Researcher: The target is a DNA-binding protein from the Bacillus cereus group, possibly just one domain.

Target sequence: MNIQLEPSDIDVIVETIVGKLYEKLAPQMVELIGDLMQPDELLDKQRVYKEVFNCTATTFEDLYYSRPDFPVFDPGVRPDGSKAKLRFSRKAIEKWIAENGKTRSELF

Our starting nanobody, numbered sequentially rather than by an antibody scheme: DVQLQESGGGLVQAGGSLRLSCAASGSISSLDAIGWWRQAPGKEREFVARIGRSGLTILADSVKGRFTISIDSAENTLALQMNRLKPEDTAVYYCFAYGDSSYWGQGTQVTVSS

A model of the two together, with the target as the first chain:
């Protein structure tokens, strides 16, 4: 080796870089890990309006479900030919809520 | 299971009017919502209008003021009154409903000549 930094200089540089990277990435990584560790649920309509929106069926239908982009999971046709009931992904609905949220300045 | 059957499609001149109907085999009052989507050649399906259990109607911006959606509970039919039609309204119109599951009709062709 022709030129070497002092070991303490290298340690300080590495710790500083790792610390700054961690500060920038950790919030995003914590959110991603939380999403991966929390399993999704397929809900029926009653659980959606009671547990996710905390409202009545009529309020849910009028304000949220009526929207054409509201996420619905249609399982399709069962092996016996009958149509399966519609289900609702908790994570898809939560994402839909986040995407349709506005700050107060955006409302005007 | 609910079966949906559209009628009333056809050819109409621009500026004209057309009324689509959708007959349901089950009670419309048991559905969460019923409405219309359309698909023009080479395009994806586009929402047109729906009416919910409470009677609240929602129309796409492109048809507001020109189209009216209604339910005749006595005849168990959904109607779409289409006024001041434009060539860009040319599409296959599908009746659509939500209840315990989702249901689609076979579609009816609407063609608006310029």

Where is the site?

Modeller: It spans the target's K45, T58, E61, D62, Y65 and S66 in helices, and P68, V72, D74 and K83 to L86 in loops. Other residues are the binder's unless stated. All structures and binding verdicts here come from prediction, not measurement.

Researcher: The first substitution is G99D, in CDR3. What does the glycine touch, and what changes?

Modeller: The starting design has no reliable placement, so its contacts are unknown. G99D scores far above it and becomes the template, our best design so far. D99 forms a backbone hydrogen bond to K45; losing glycine may also steady the loop.

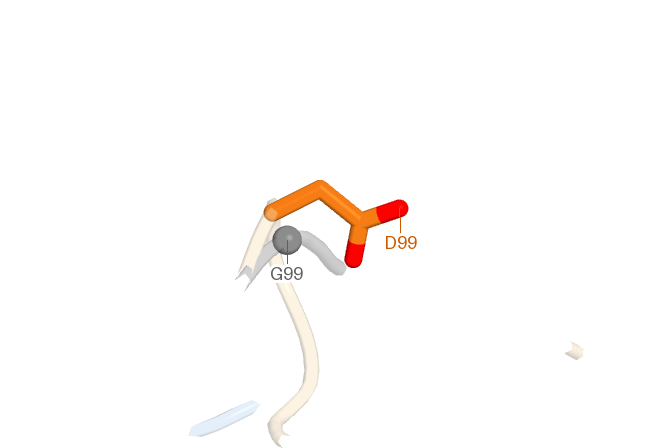
G99D, with no target residue near enough to draw; close-ups show old side chains gray, new ones orange and target residues blue. Only one of the repeated predictions is pictured each time, with dashes for its possible hydrogen bonds; the description keeps to bonds found in a majority of the models.

Researcher: What about A33I in CDR1, where alanine grazes E61?

Modeller: It is expected to reduce affinity and is dropped. I33 reaches Y65, but R50 and Y98 lose their bonds to E61, and D32 approaches that like charge. The extra bulk probably disturbs these neighbours.

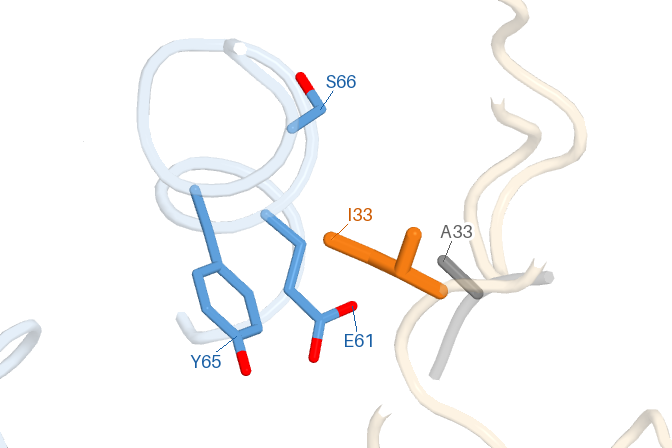
A33I beside the target's E61, Y65 and S66.

Researcher: R50, in CDR2, salt-bridges E61 and rests against S66. What does R50H do?

Modeller: It scores below the template, with no dependable placement. Shorter and mostly uncharged, histidine presumably cannot maintain that bridge.

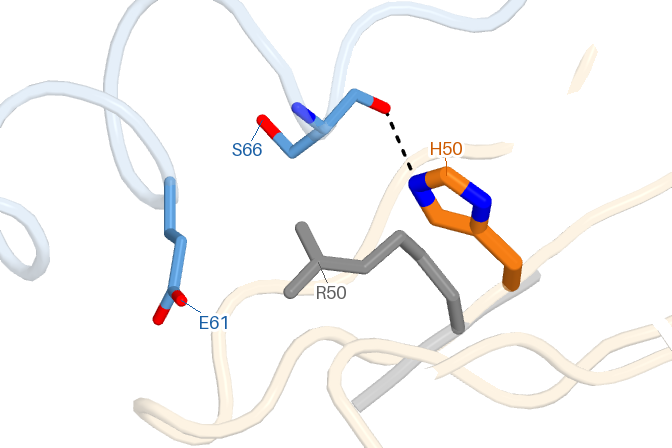
R50H with the target's E61 and S66.

Researcher: Now D32I, A33I, Y98L and S102E together. D32 salt-bridges K45, A33 grazes E61, Y98 hydrogen-bonds E61 and contacts Y65, and S102 hydrogen-bonds D74 and K83 while touching L86.

Modeller: The set is predicted to stabilize the complex and becomes the template. I32 lies against E61 and Y65, I33 brushes S66, and L98 meets Y65. E102 retains K83 and L86, though near the like-charged D74. R50 releases E61, R53 bridges E61 and D62, and D99's backbone bonds to Y65. Hydrophobic contact around Y65 may help, but no single substitution can be credited.

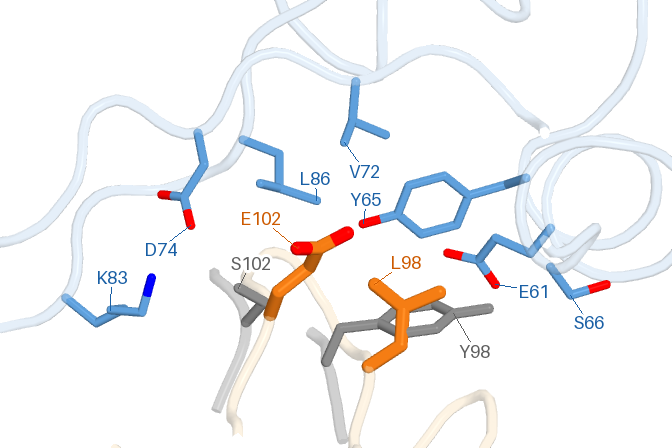
S102E and Y98L among the target's E61, Y65, D74, K83 and L86.

Researcher: D100 salt-bridges K45 and K85, sits near E61, and pairs backbones with L86. How does D100L fare?

Modeller: It is predicted to bind far more weakly, and cannot be placed reliably. Leucine offers the lysines no negative charge, a likely cause.

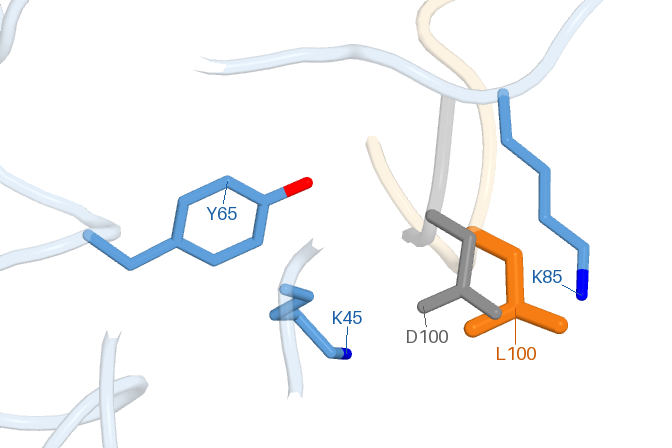
D100L near the target's K45, Y65 and K85.

Researcher: And E102R? The glutamate sits near D74, touches L86 and has a backbone hydrogen bond to K83.

Modeller: It scores far below the template. R102 keeps K83 and L86 without bridging D74, while R53 loses its bridge to D62. The local contacts don't explain so large a drop.

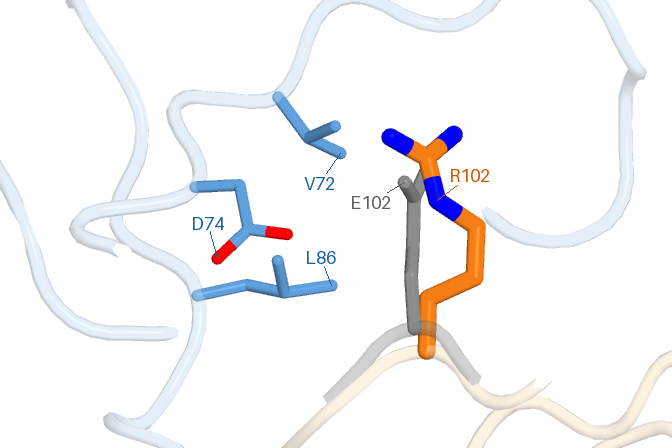
E102R beside the target's V72, D74 and L86.

Researcher: Take I32D, L98Q, D99E and E102M. The first three original residues contact Y65, I32 also meets E61, and E102 holds K83 and L86.

Modeller: They are predicted to be strongly deleterious, leaving the placement uncertain. Polar replacements around Y65 may contribute, though the effects are inseparable.

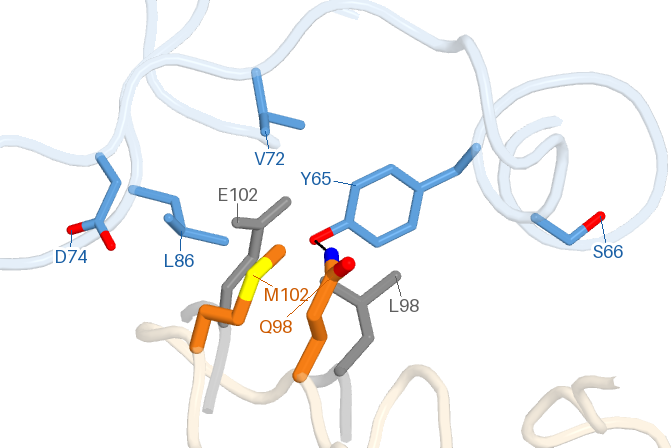
E102M and L98Q near the target's Y65, D74 and L86.

Researcher: What if E102N removes the charge near D74, at that same K83 and L86 contact?

Modeller: That is expected to reduce affinity. N102 keeps both contacts, so they give no explanation. Perhaps negative charge suits this lysine-rich loop despite D74, which would also fit E102R.

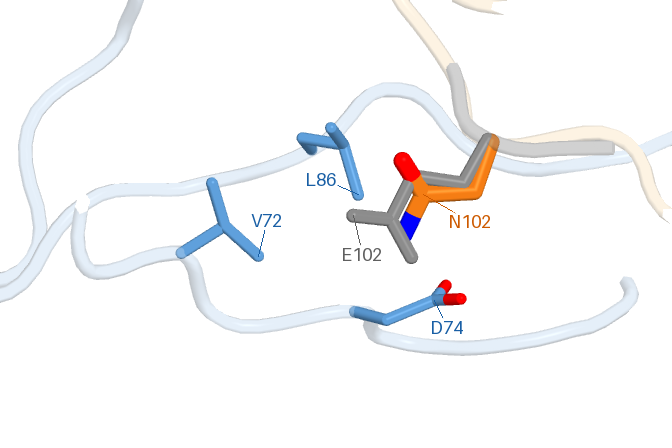
E102N with the target's V72, D74 and L86.

Researcher: Consider R50H, L56I and Y103W. R50 now only skims S66, L56 has no stable partner, and Y103 leans on K83.

Modeller: The combination is predicted to be neutral, so the template stays. H50 bonds to S66's backbone and touches P68, I56 meets D62, and W103 keeps K83. These gains may be offset by R53 nearing the like-charged K45 and D1 leaving the target's S82 and K83.

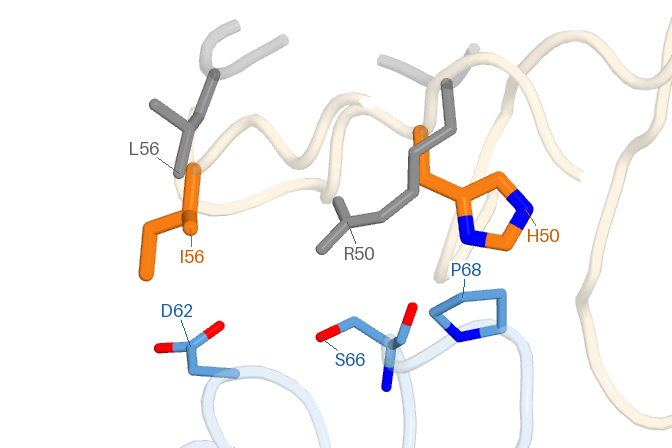
R50H and L56I by the target's D62, S66 and P68.

Researcher: How about I32D, G52N, D99E and E102R? I32 touches E61 and Y65, G52 nothing consistently, D99 Y65, and E102 K83 and L86.

Modeller: This round is predicted to destabilize the complex greatly. The binder shifts: D32 bridges K45 but nears E61, N52 hydrogen-bonds D62 and S66, E99 merely grazes L86, and R102 loses L86. The new polar bonds apparently cannot compensate for the rearrangement.

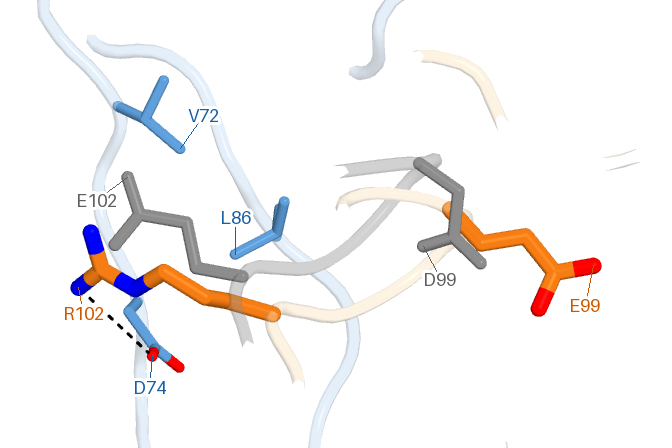
E102R and D99E with the target's V72, D74 and L86.

Researcher: R53 bridges E61 and D62, D100 bridges K45 and K85, and S101 hydrogen-bonds A84's backbone. What follows from R53F, D100L and S101Q?

Modeller: Far weaker predicted binding, with no trustworthy placement. Both charged anchors are gone, but D100L alone is already strongly deleterious in the predictions, so the others are hard to judge.

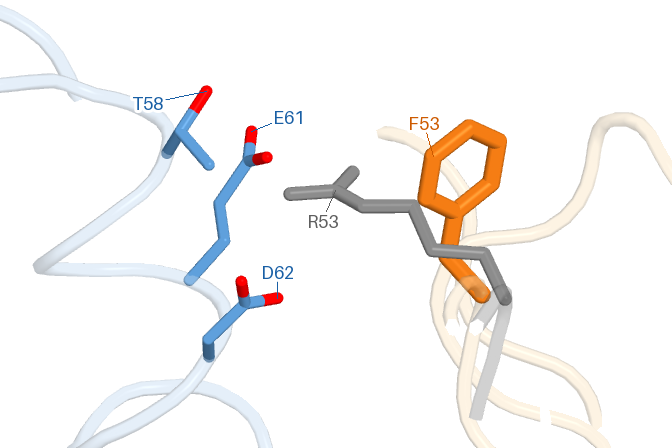
R53F near the target's T58, E61 and D62.

Researcher: Next come I32L and L98I, both at Y65 contacts, with D100E at the lysine bridges.

Modeller: They score far below the template, and the placement is unresolved. Charge and hydrophobicity are preserved, which suggests that side-chain shape matters somewhere among them.

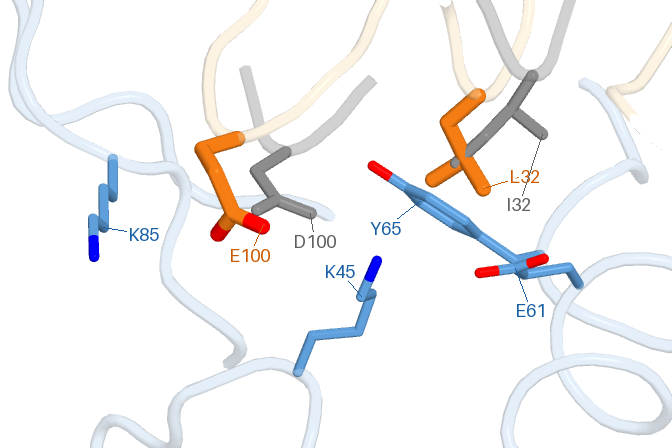
D100E and I32L among the target's K45, E61, Y65 and K85.

Researcher: And D100E alone, replacing the aspartate that bridges K45 and K85?

Modeller: It is expected to reduce affinity sharply. E100 keeps the K45 bridge and the L86 backbone bond, but no longer bridges K85, and R53 loses its bridges to E61 and D62. One extra methylene seems to upset the fit.

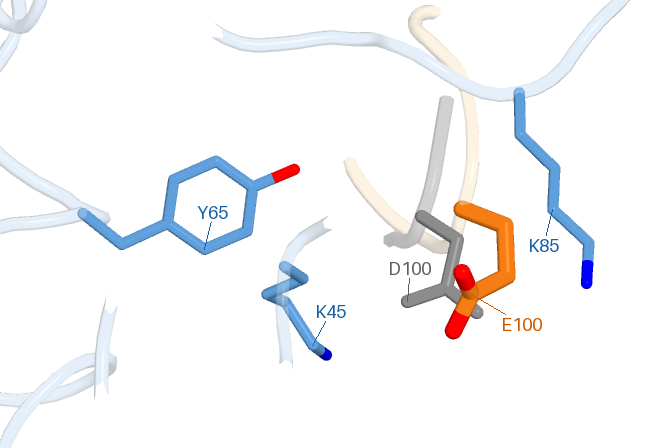
D100E beside the target's K45, Y65 and K85.

Researcher: What of I32V, D100R and Y103G? The originals contact E61 and Y65, K45 and K85, and K83, respectively.

Modeller: The variant is predicted to bind much more weakly and has no credible placement. Arginine would probably repel the lysines, while valine and glycine offer less contact surface.

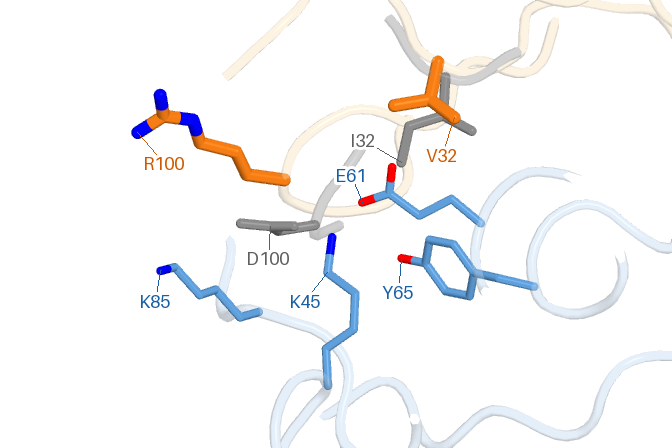
D100R and I32V near the target's K45, E61, Y65 and K85.

Researcher: Then I32Q, D99M, D100W and S101F. I32 and D99 meet Y65, D100 the lysines, and S101 A84.

Modeller: Their score falls far below the template's, without a reliable placement. Large aromatics may crowd the target's loop, and the charge at 100 is lost.

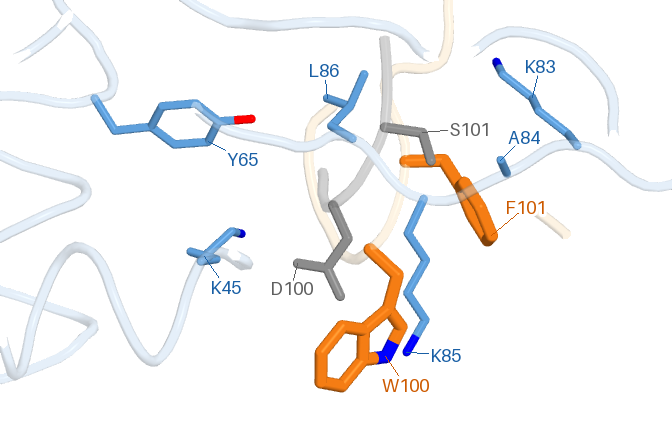
S101F and D100W by the target's K45, K83, A84, K85 and L86.

Researcher: Another round combines R53Y, L98H, D100H and E102P. The originals engage E61 and D62, Y65, K45 and K85, and K83 and L86, respectively.

Modeller: It is predicted to destabilize the complex severely, and contacts cannot be assigned. Lost salt bridges are plausible causes, as is proline's inability to donate a backbone hydrogen bond.

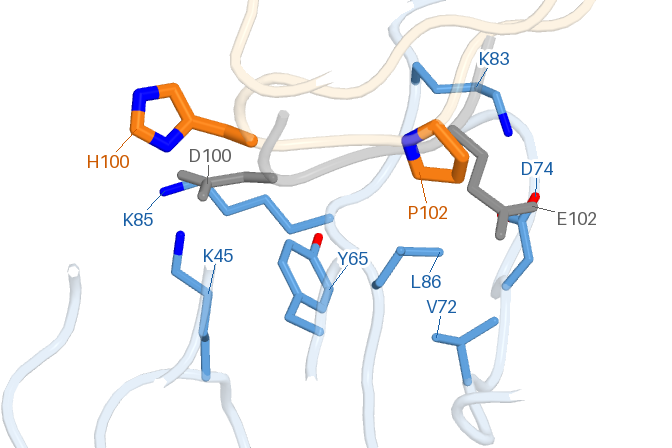
D100H and E102P with the target's K45, D74, K83, K85 and L86.

Researcher: What about R50H, I58T and Y103W? R50 skims S66, the binder's I58 has no lasting contact, and Y103 leans on K83.

Modeller: This set is predicted to be beneficial and becomes the template. H50 rests against P68, W103 and S101 touch K83, and D1 disengages. The binder's T58 finds no steady partner, so contacts don't clearly explain the advantage over the version with L56I. Unlike in the lone R50H round, arginine has no E61 bridge to lose.

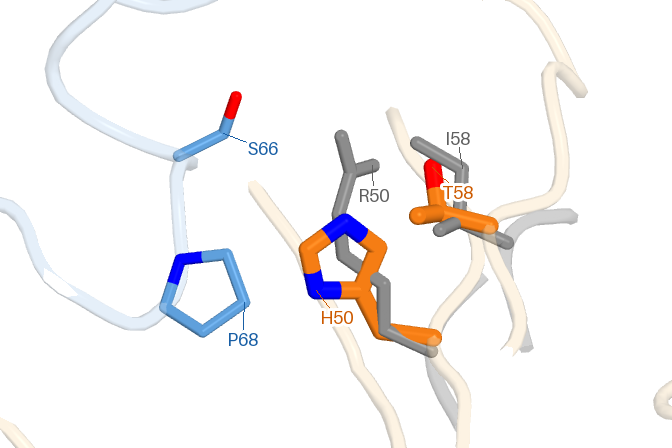
R50H and I58T with the target's S66 and P68.

Researcher: Now I32Y, I33N and D100Q. I32 touches E61 and Y65, I33 touches S66, and D100 bridges the lysines.

Modeller: A large reduction in affinity is expected, and the placement is unclear. Glutamine cannot form salt bridges, though the CDR1 changes may also contribute.

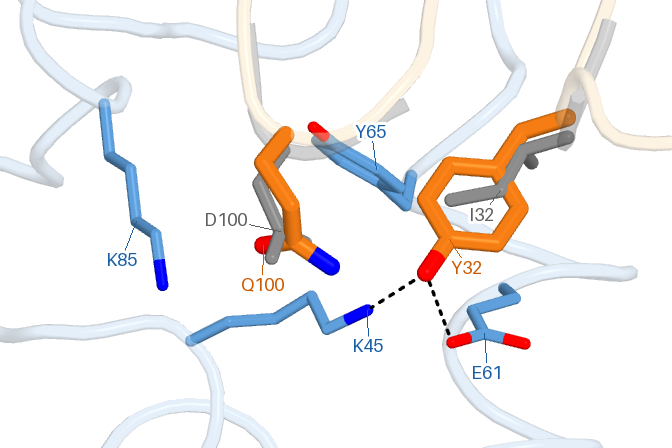
D100Q and I32Y near the target's K45, E61, Y65 and K85.

Researcher: And I32D, L98I, D99E and W103Y? The first three originals meet Y65, and W103 meets K83.

Modeller: They score far below the template, with no convincing placement. Aspartate beside E61 may be unfavorable, but this round cannot isolate it.

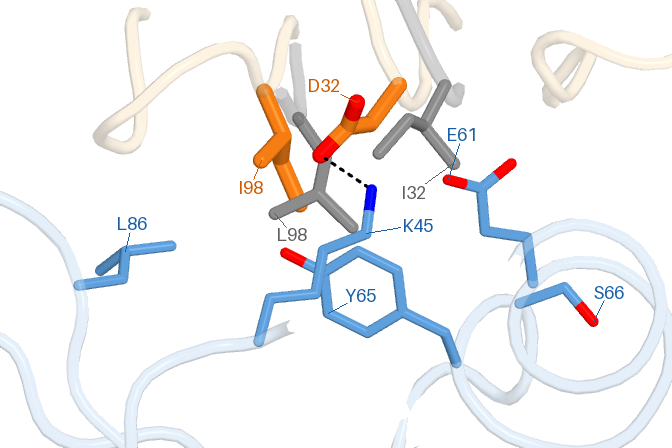
I32D and L98I among the target's K45, E61, Y65 and L86.

Researcher: Which design is best overall?

Modeller: The one carrying D32I, A33I, R50H, I58T, Y98L, G99D, S102E and Y103W. It scores far above the start, with a moderately confident predicted interface.

Final sequence: DVQLQESGGGLVQAGGSLRLSCAASGSISSLIIIGWWRQAPGKEREFVAHIGRSGLTTLADSVKGRFTISIDSAENTLALQMNRLKPEDTAVYYCFALDDSEWWGQGTQVTVSS

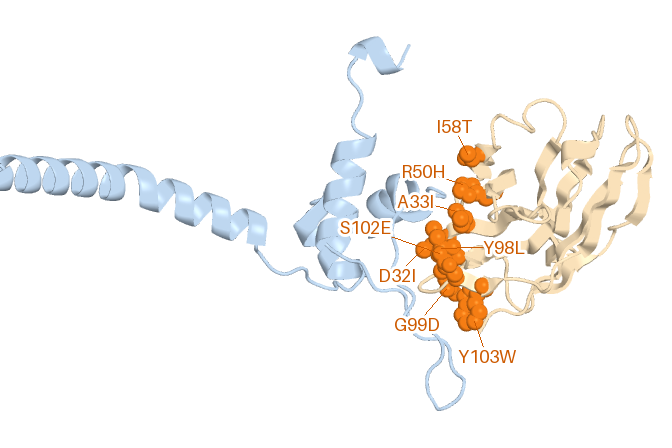
The final complex, target pale blue and binder pale orange, with side chains that differ from the start as orange spheres.

Researcher: So what does this target want from a binder?

Modeller: The predictions most clearly favor aspartate at 100, bridging the target's K45 and K85 and pairing backbones with L86. Around it, they favor aspartate over glycine at 99 and glutamate at 102, with S101 and W103 lining the target's K83 loop.

The best model also sets R53 against the acidic E61 and D62, aliphatic I32 and L98 against Y65, I33 against S66, and the rings of W37, F47 and H50 against P68. Support for these is less direct, since none is isolated as beneficial.

The predictions argue against replacing D100, even with glutamate, and against arginine or asparagine at 102. They also discourage taking A33I or R50H alone: both score below their template singly, yet belong to combinations that score above it.